A minibinder against an Rrf2 family transcriptional regulator

The surface that this binder covers is built mostly from helices, with the start of the target's chain and a leucine- and phenylalanine-bearing loop alongside. It is largely hydrophobic, with charged residues around its edges. The target is an Rrf2 family transcriptional regulator from a Xanthomonadales bacterium, and the sequence shown may be a single domain of it.

Target: MYLSRPAEYALRAMTYIARLEPGRRIRTIDLSKEIDVPAPFLSKIMRSLALAGIVDAKKGHHGGFLLAKDPGEVRFIDVLRAVEFEPSTEHCLFGLRNCDARNPCPLHHEWSLLREQIENWARCHSLAESLDSDRVTRRT

Starting binder, 64 residues: DKHFFRHSAAATFFIRVLLEKILAFYKRIFPGPDADRLARDLKRRWDNGEMEYHDVMEELKKNA

Folding the sequences together gives this model.
């Protein structure tokens, strides 16, 4: 509920692409297999990411997608925003479907605090952080 | 093969952080041994690649 399927799949795609060799493109059909996302659904996600300037798309036989920016320049919030157009999609986390700012349930405030925590975290961390589970590999 | 999360280490970073926060929130809002047991079980199953994020969220909703 908080994280939509497009958002989850976009995060899978972006963290996979961020680990590809520099300059290597991946086609939607191949990415679909690697991250286990249906190709038609993934195509829509990749289009949204390209429109947001996060990935670069190239047509043709040797085409596909790669990051349009350095991984450190792509925050998790940027990926989420590219595929979750309306952040006010806040039905309550646990299925209180009429819970929103206009019709708050008893848990609405608590849910809002959690959402703010997650959004703050997404704002402060980038795709490079997912690579930096290897941060001990800095040798300079 | 159906071991999706075990084969894609890159996909787990943000989703792991998110899931840990959601499970902690669940236990805080629904305190008690049943919620503690559910949260531990779901985390174990997600860690083992037995569930994806949306499977965990569906189980939480059923028990909320």

The binder meets this surface mainly through its second and fourth helices. Each trial mutates the best design so far and is compared with it. All structures and effects on binding here are computed predictions, not measurements.

Trial 1 makes G32S, at a binder loop position with no lasting contact with the target. The G32S variant is predicted to bind about as strongly as the starting design. The serine finds no steady partner either, which may be why it matters so little. The starting design stays.

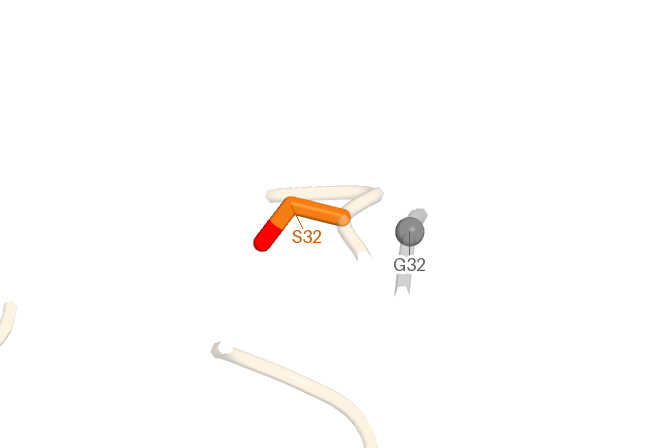
G32S, with no target residue near enough to draw; close-ups show the old side chain in gray, the new one in orange and target residues in blue. In every panel, a dashed line is a polar contact in that particular model; the discussion ignores those that don't recur across predictions.

Trial 2 combines A9L and E52W. Binder A9, in the first helix, has no steady contact, while binder E52, in a loop, forms salt bridges with target R5 and R12 and lies near the like charge of target E8. Carrying both mutations, the binder is essentially unchanged in predicted binding. The leucine grazes target T15 and R19, the tryptophan rests against target R12, and the pose shifts. Gains and losses may cancel, and the pair is not kept.

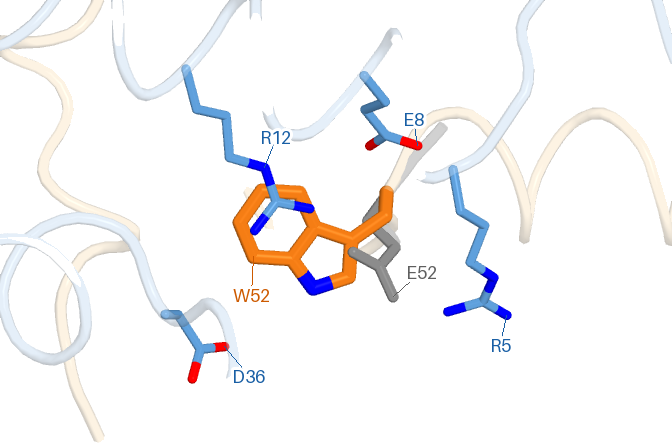
E52W with target R5, E8, R12 and D36.

Trial 3 makes Y26D and M57S. Binder Y26, in the second helix, lies against target F94, and binder M57, in the fourth, against target L93. Given these mutations, the binder is expected to bind far worse. No reliable pose emerges, so there are no new contacts to read. Small polar side chains presumably cover this hydrophobic loop poorly, though the blame cannot be divided. Both are dropped.

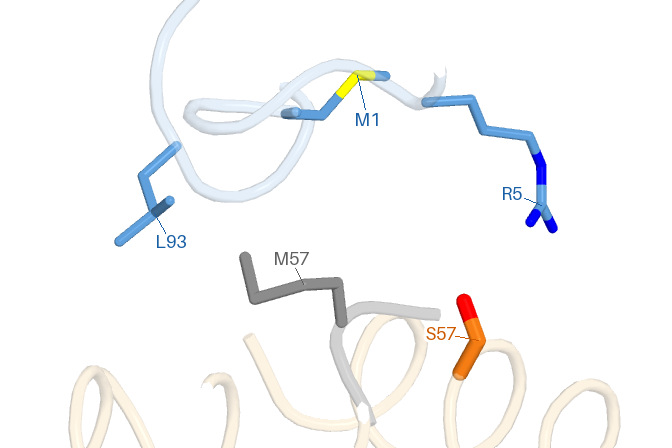
M57S with target M1, R5 and L93, the variant laid onto the earlier design's pose.

Trial 4 makes F13P at the start of the binder's second helix, where the phenylalanine touches target F76, W121, E129 and S130. The F13P variant is predicted to bind more strongly. Proline keeps these partners except W121, and binder K21 gains contact with target L114. Proline is often comfortable in a helix's first turn, so it may steady the backbone while still covering the patch. This becomes the best design so far.

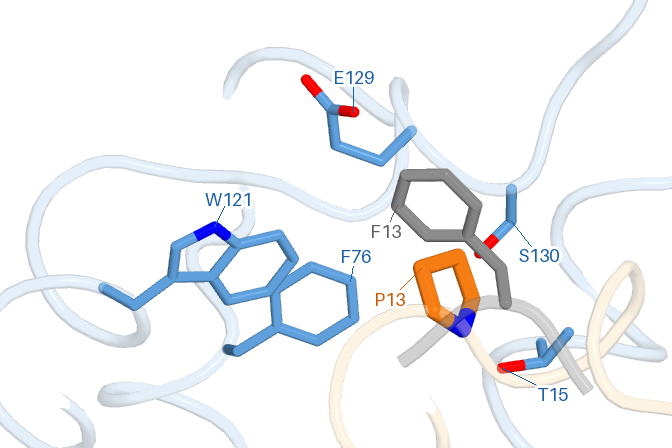
F13P with target T15, F76, W121, E129 and S130.

Trial 5 makes E52D. The binder's glutamate now pairs with target R5 and R12, hydrogen-bonds to target Y9, and sits near the acidic target residues E8 and D36. With E52D, predicted binding is about the same. The shorter aspartate keeps the salt bridges, but loses both the hydrogen bond and the unfavorable approach to D36, plausibly an even trade. It is not carried forward.

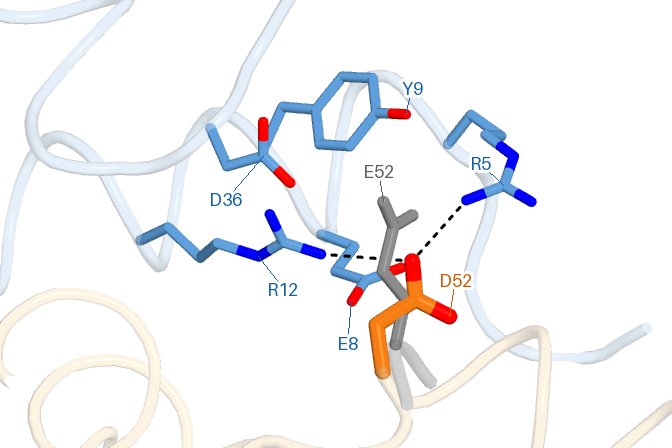
E52D with target R5, E8, Y9, R12 and D36.

Trial 6 makes A64L at the binder's last residue, which touches target F94. Given A64L, the binder is expected to bind no differently. Leucine reaches target L96 as well as F94, but binder F25 and M57 lose contact with target L93, perhaps offsetting the gain. Alanine stays.

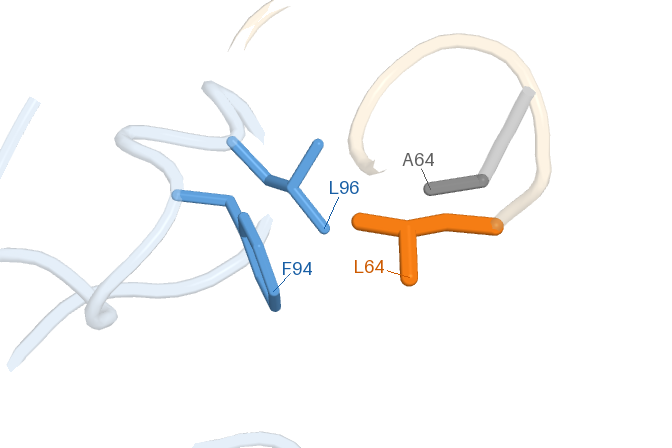
A64L with target F94 and L96.

Trial 7 pairs K21F with L60Y. Binder K21, in the second helix, lies against target L114, and binder L60, in the fourth, against target F94. This variant is predicted to bind far less strongly. The new phenylalanine touches target L114, I118 and W121, and the tyrosine still meets F94, while binder Y53 loses a backbone hydrogen bond to target E8. The rings may disturb the fit, but the contacts do not explain so large a drop. Neither is kept.

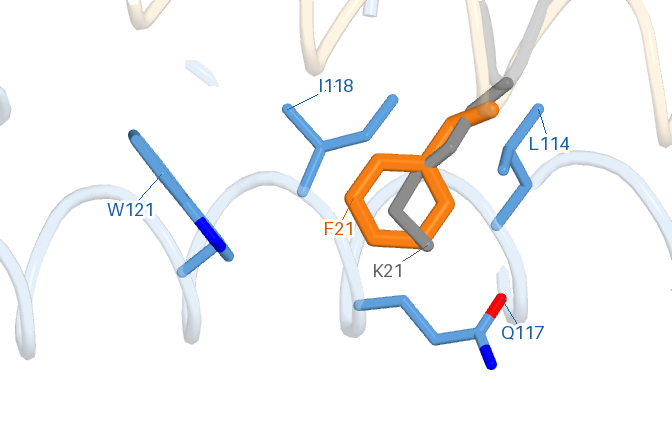
K21F with target L114, Q117, I118 and W121.

Trial 8 makes R6K and A11Q. Binder R6, in the first helix, only brushes target E34 and D36, and binder A11, in the following loop, is in similarly faint contact with target T15, R19 and S130. Carrying both, the binder is about unchanged in predicted binding. Lysine forms a salt bridge with target D36, and glutamine has no steady partner. An exposed ion pair competes with water, which may explain why it adds little. The pair is set aside.

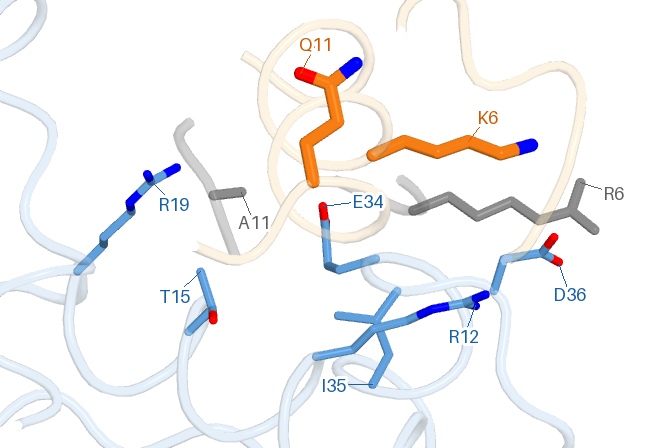
R6K and A11Q with target R12, T15, R19, E34, I35 and D36.

Trial 9 combines A11E, at the same lightly engaged loop position, with L18F. Binder L18 sits in the second helix against target L3 and I118. If the binder is given both, it is expected to bind worse. Glutamate makes no lasting contact, while phenylalanine keeps the leucine's partners and adds target M1. The ring may be too bulky here, although the new charge could also contribute. Both are discarded.

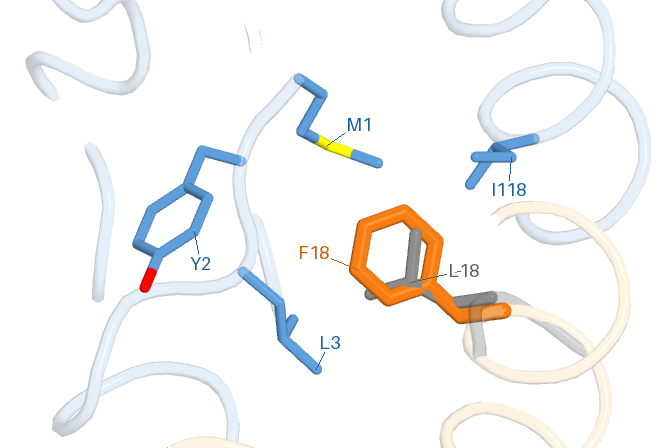
L18F with target M1, Y2, L3 and I118.

Trial 10 makes Y53F in the binder's fourth helix. The tyrosine lies against target L3 and E8, hydrogen-bonds to the backbone of L3, and has a backbone hydrogen bond with E8. The Y53F variant is predicted to bind less strongly. Phenylalanine retains only the packing against L3. Since the mutation removes just a hydroxyl, that group appears to hold the ring in place against the start of the target's chain. Tyrosine stays.

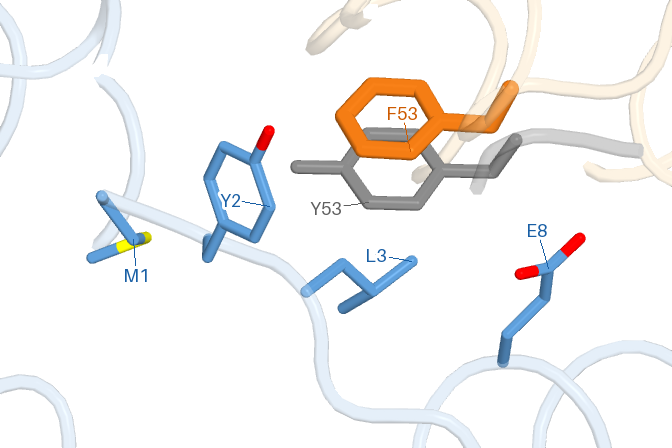
Y53F with target M1, Y2, L3 and E8.

Trial 11 makes K61R, where the lysine of the binder's fourth helix rests on target F94. With K61R, the binder is predicted to bind much as before. Arginine makes the same contact, and either long side chain can presumably lay its hydrocarbon portion against the ring. The mutation is not kept.

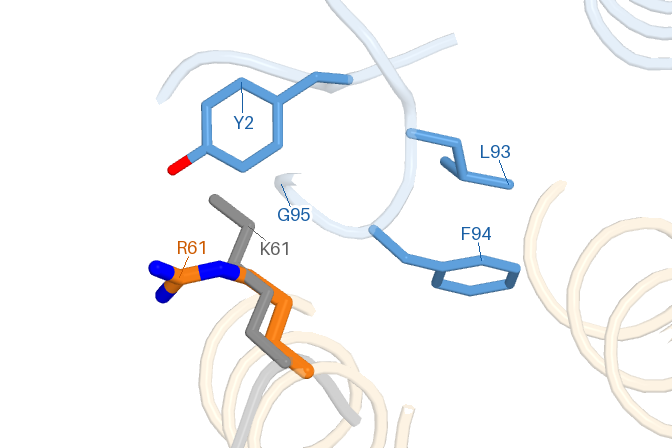
K61R with target Y2, L93, F94 and G95.

Trial 12 makes L18E and M57H. Binder L18 touches target L3 and I118, and binder M57 touches target L93 and F94. Given this pair, the binder is expected to bind worse. Glutamate keeps the leucine's neighbors and hydrogen-bonds to the backbone of target L3. Histidine meets target Y2 and hydrogen-bonds to the backbone of target L93. The new bonds may not repay the cost of taking polar groups out of water into hydrophobic surroundings. Neither mutation is retained.

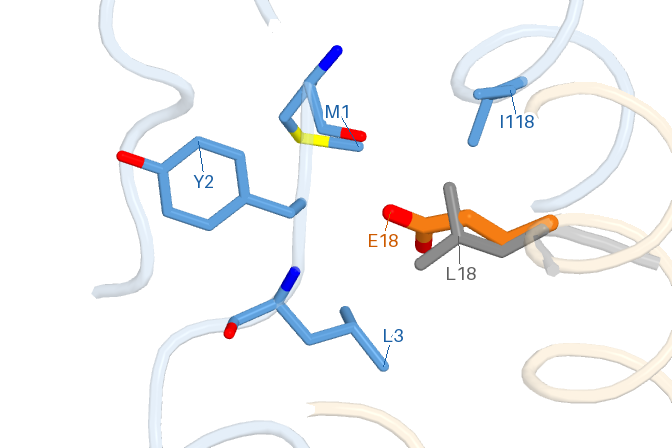
L18E with target M1, Y2, L3 and I118.

Trial 13 joins T12S to E52W, both in binder loops. The threonine touches target L11, and the glutamate has its salt bridges to target R5 and R12, its hydrogen bond to target Y9, and target E8 and D36 nearby. This variant is predicted to bind more strongly. Serine still touches L11, while tryptophan lies against R12 and D36 and hydrogen-bonds to D36. A neutral ring may suit this patch of mixed charges, but E52W brought no net gain in trial 2, alongside A9L and before F13P, so it cannot take sole credit. Both mutations enter the best design so far.

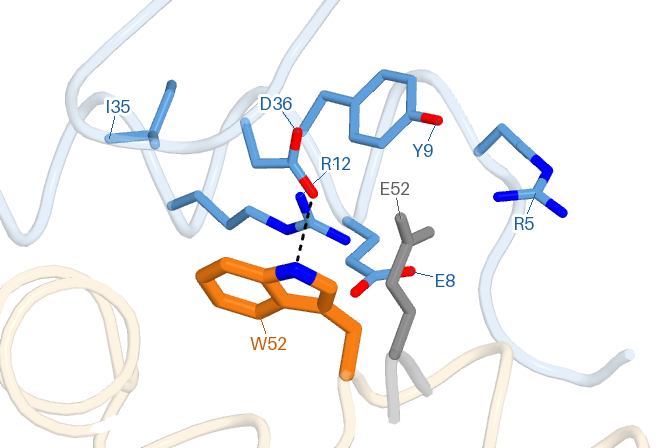
E52W with target R5, E8, Y9, R12, I35 and D36.

Trial 14 combines L18F and I22W in the binder's second helix. The leucine now touches target Y2, L3 and I118, and the isoleucine touches target L93 and F94. Carrying both, the binder is impaired in predicted binding. Phenylalanine again adds target M1, while tryptophan keeps F94 and exchanges L93 for target W111 and L114. Large rings one helical turn apart may crowd the interface. Both are dropped.

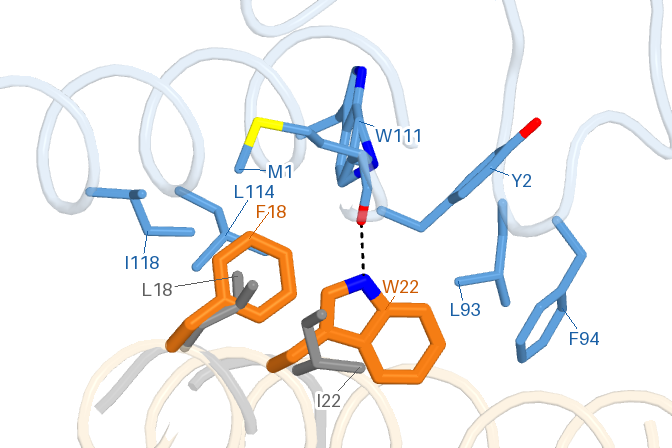
L18F and I22W with target M1, Y2, L93, F94, W111, L114 and I118.

Trial 15 makes S8A and L18V. Binder S8, in the first helix, has a backbone hydrogen bond with target R19, and binder L18 touches target Y2, L3 and I118. If the binder is given both, it is expected to bind better. Alanine preserves the hydrogen bond, and valine keeps L3 and I118 while releasing Y2. A compact hydrophobic residue at 18 would fit the poorer predictions with phenylalanine and glutamate, but that position never changes alone, and alanine may help by favoring the helix. This is the new best design so far.

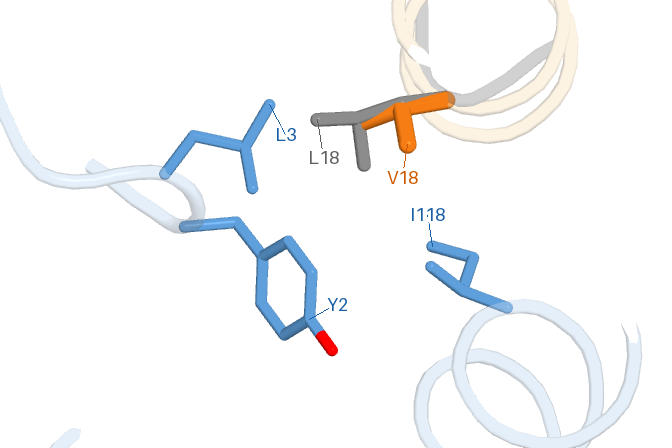
L18V with target Y2, L3 and I118.

Trial 16 makes F14E and M57F. Binder F14, in the second helix, is nestled among target L3, L11, F76, L80, I118, W121 and A122, while binder M57 now touches target M1. This variant is predicted to bind far less strongly. The binder adopts a different pose, with the glutamate just grazing target Q117 and the new phenylalanine against target L93 and W111. Putting a charge in place of the ring that fills a hydrophobic pocket is the likeliest cause, though M57F may contribute. Neither is kept.

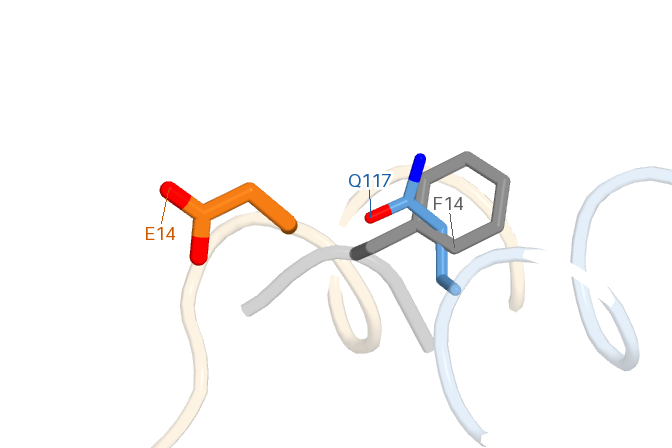
F14E with target Q117, the old binder laid onto the new pose.

The best design overall is that of trial 15, carrying S8A, T12S, F13P, L18V and E52W. It is predicted to bind far better than the starting design, and its interface is modelled with confidence.

Final binder: DKHFFRHAAAASPFIRVVLEKILAFYKRIFPGPDADRLARDLKRRWDNGEMWYHDVMEELKKNA

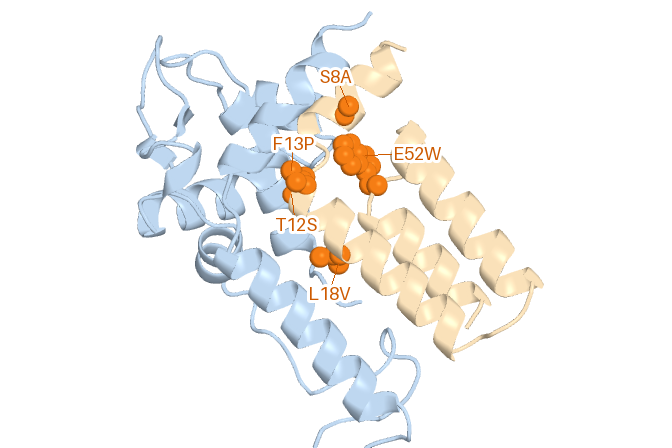
The final complex, with the target in pale blue, the binder in pale orange and side chains that differ from the start as orange spheres.

For this target, the predictions favor a hydrophobic second helix, with binder F14 in the pocket around target F76, L80 and W121, proline at 13, and a compact nonpolar residue such as valine at 18, facing target L3 and I118. Binder I22, F25, Y26, I29 and L60 cover the patch around target L93 and F94. Binder 53 prefers tyrosine, whose hydroxyl can reach the backbone of target L3. At the edge, tryptophan at 52 does well alongside serine at 12, and binder R28 pairs with target E110, although that contact is untested. Binder positions 6, 32, 61 and 64 tolerate the substitutions tried.

The predictions argue against removing the hydroxyl at binder 53, placing acids at 14, 18 or 26, adding aromatic bulk at 18, 21, 22 or 60, and replacing M57 with the residues tried. All but the first of these warnings rest on paired mutations, so they are less certain for any single position. Throughout, extra contacts alone are a poor guide to better predicted binding.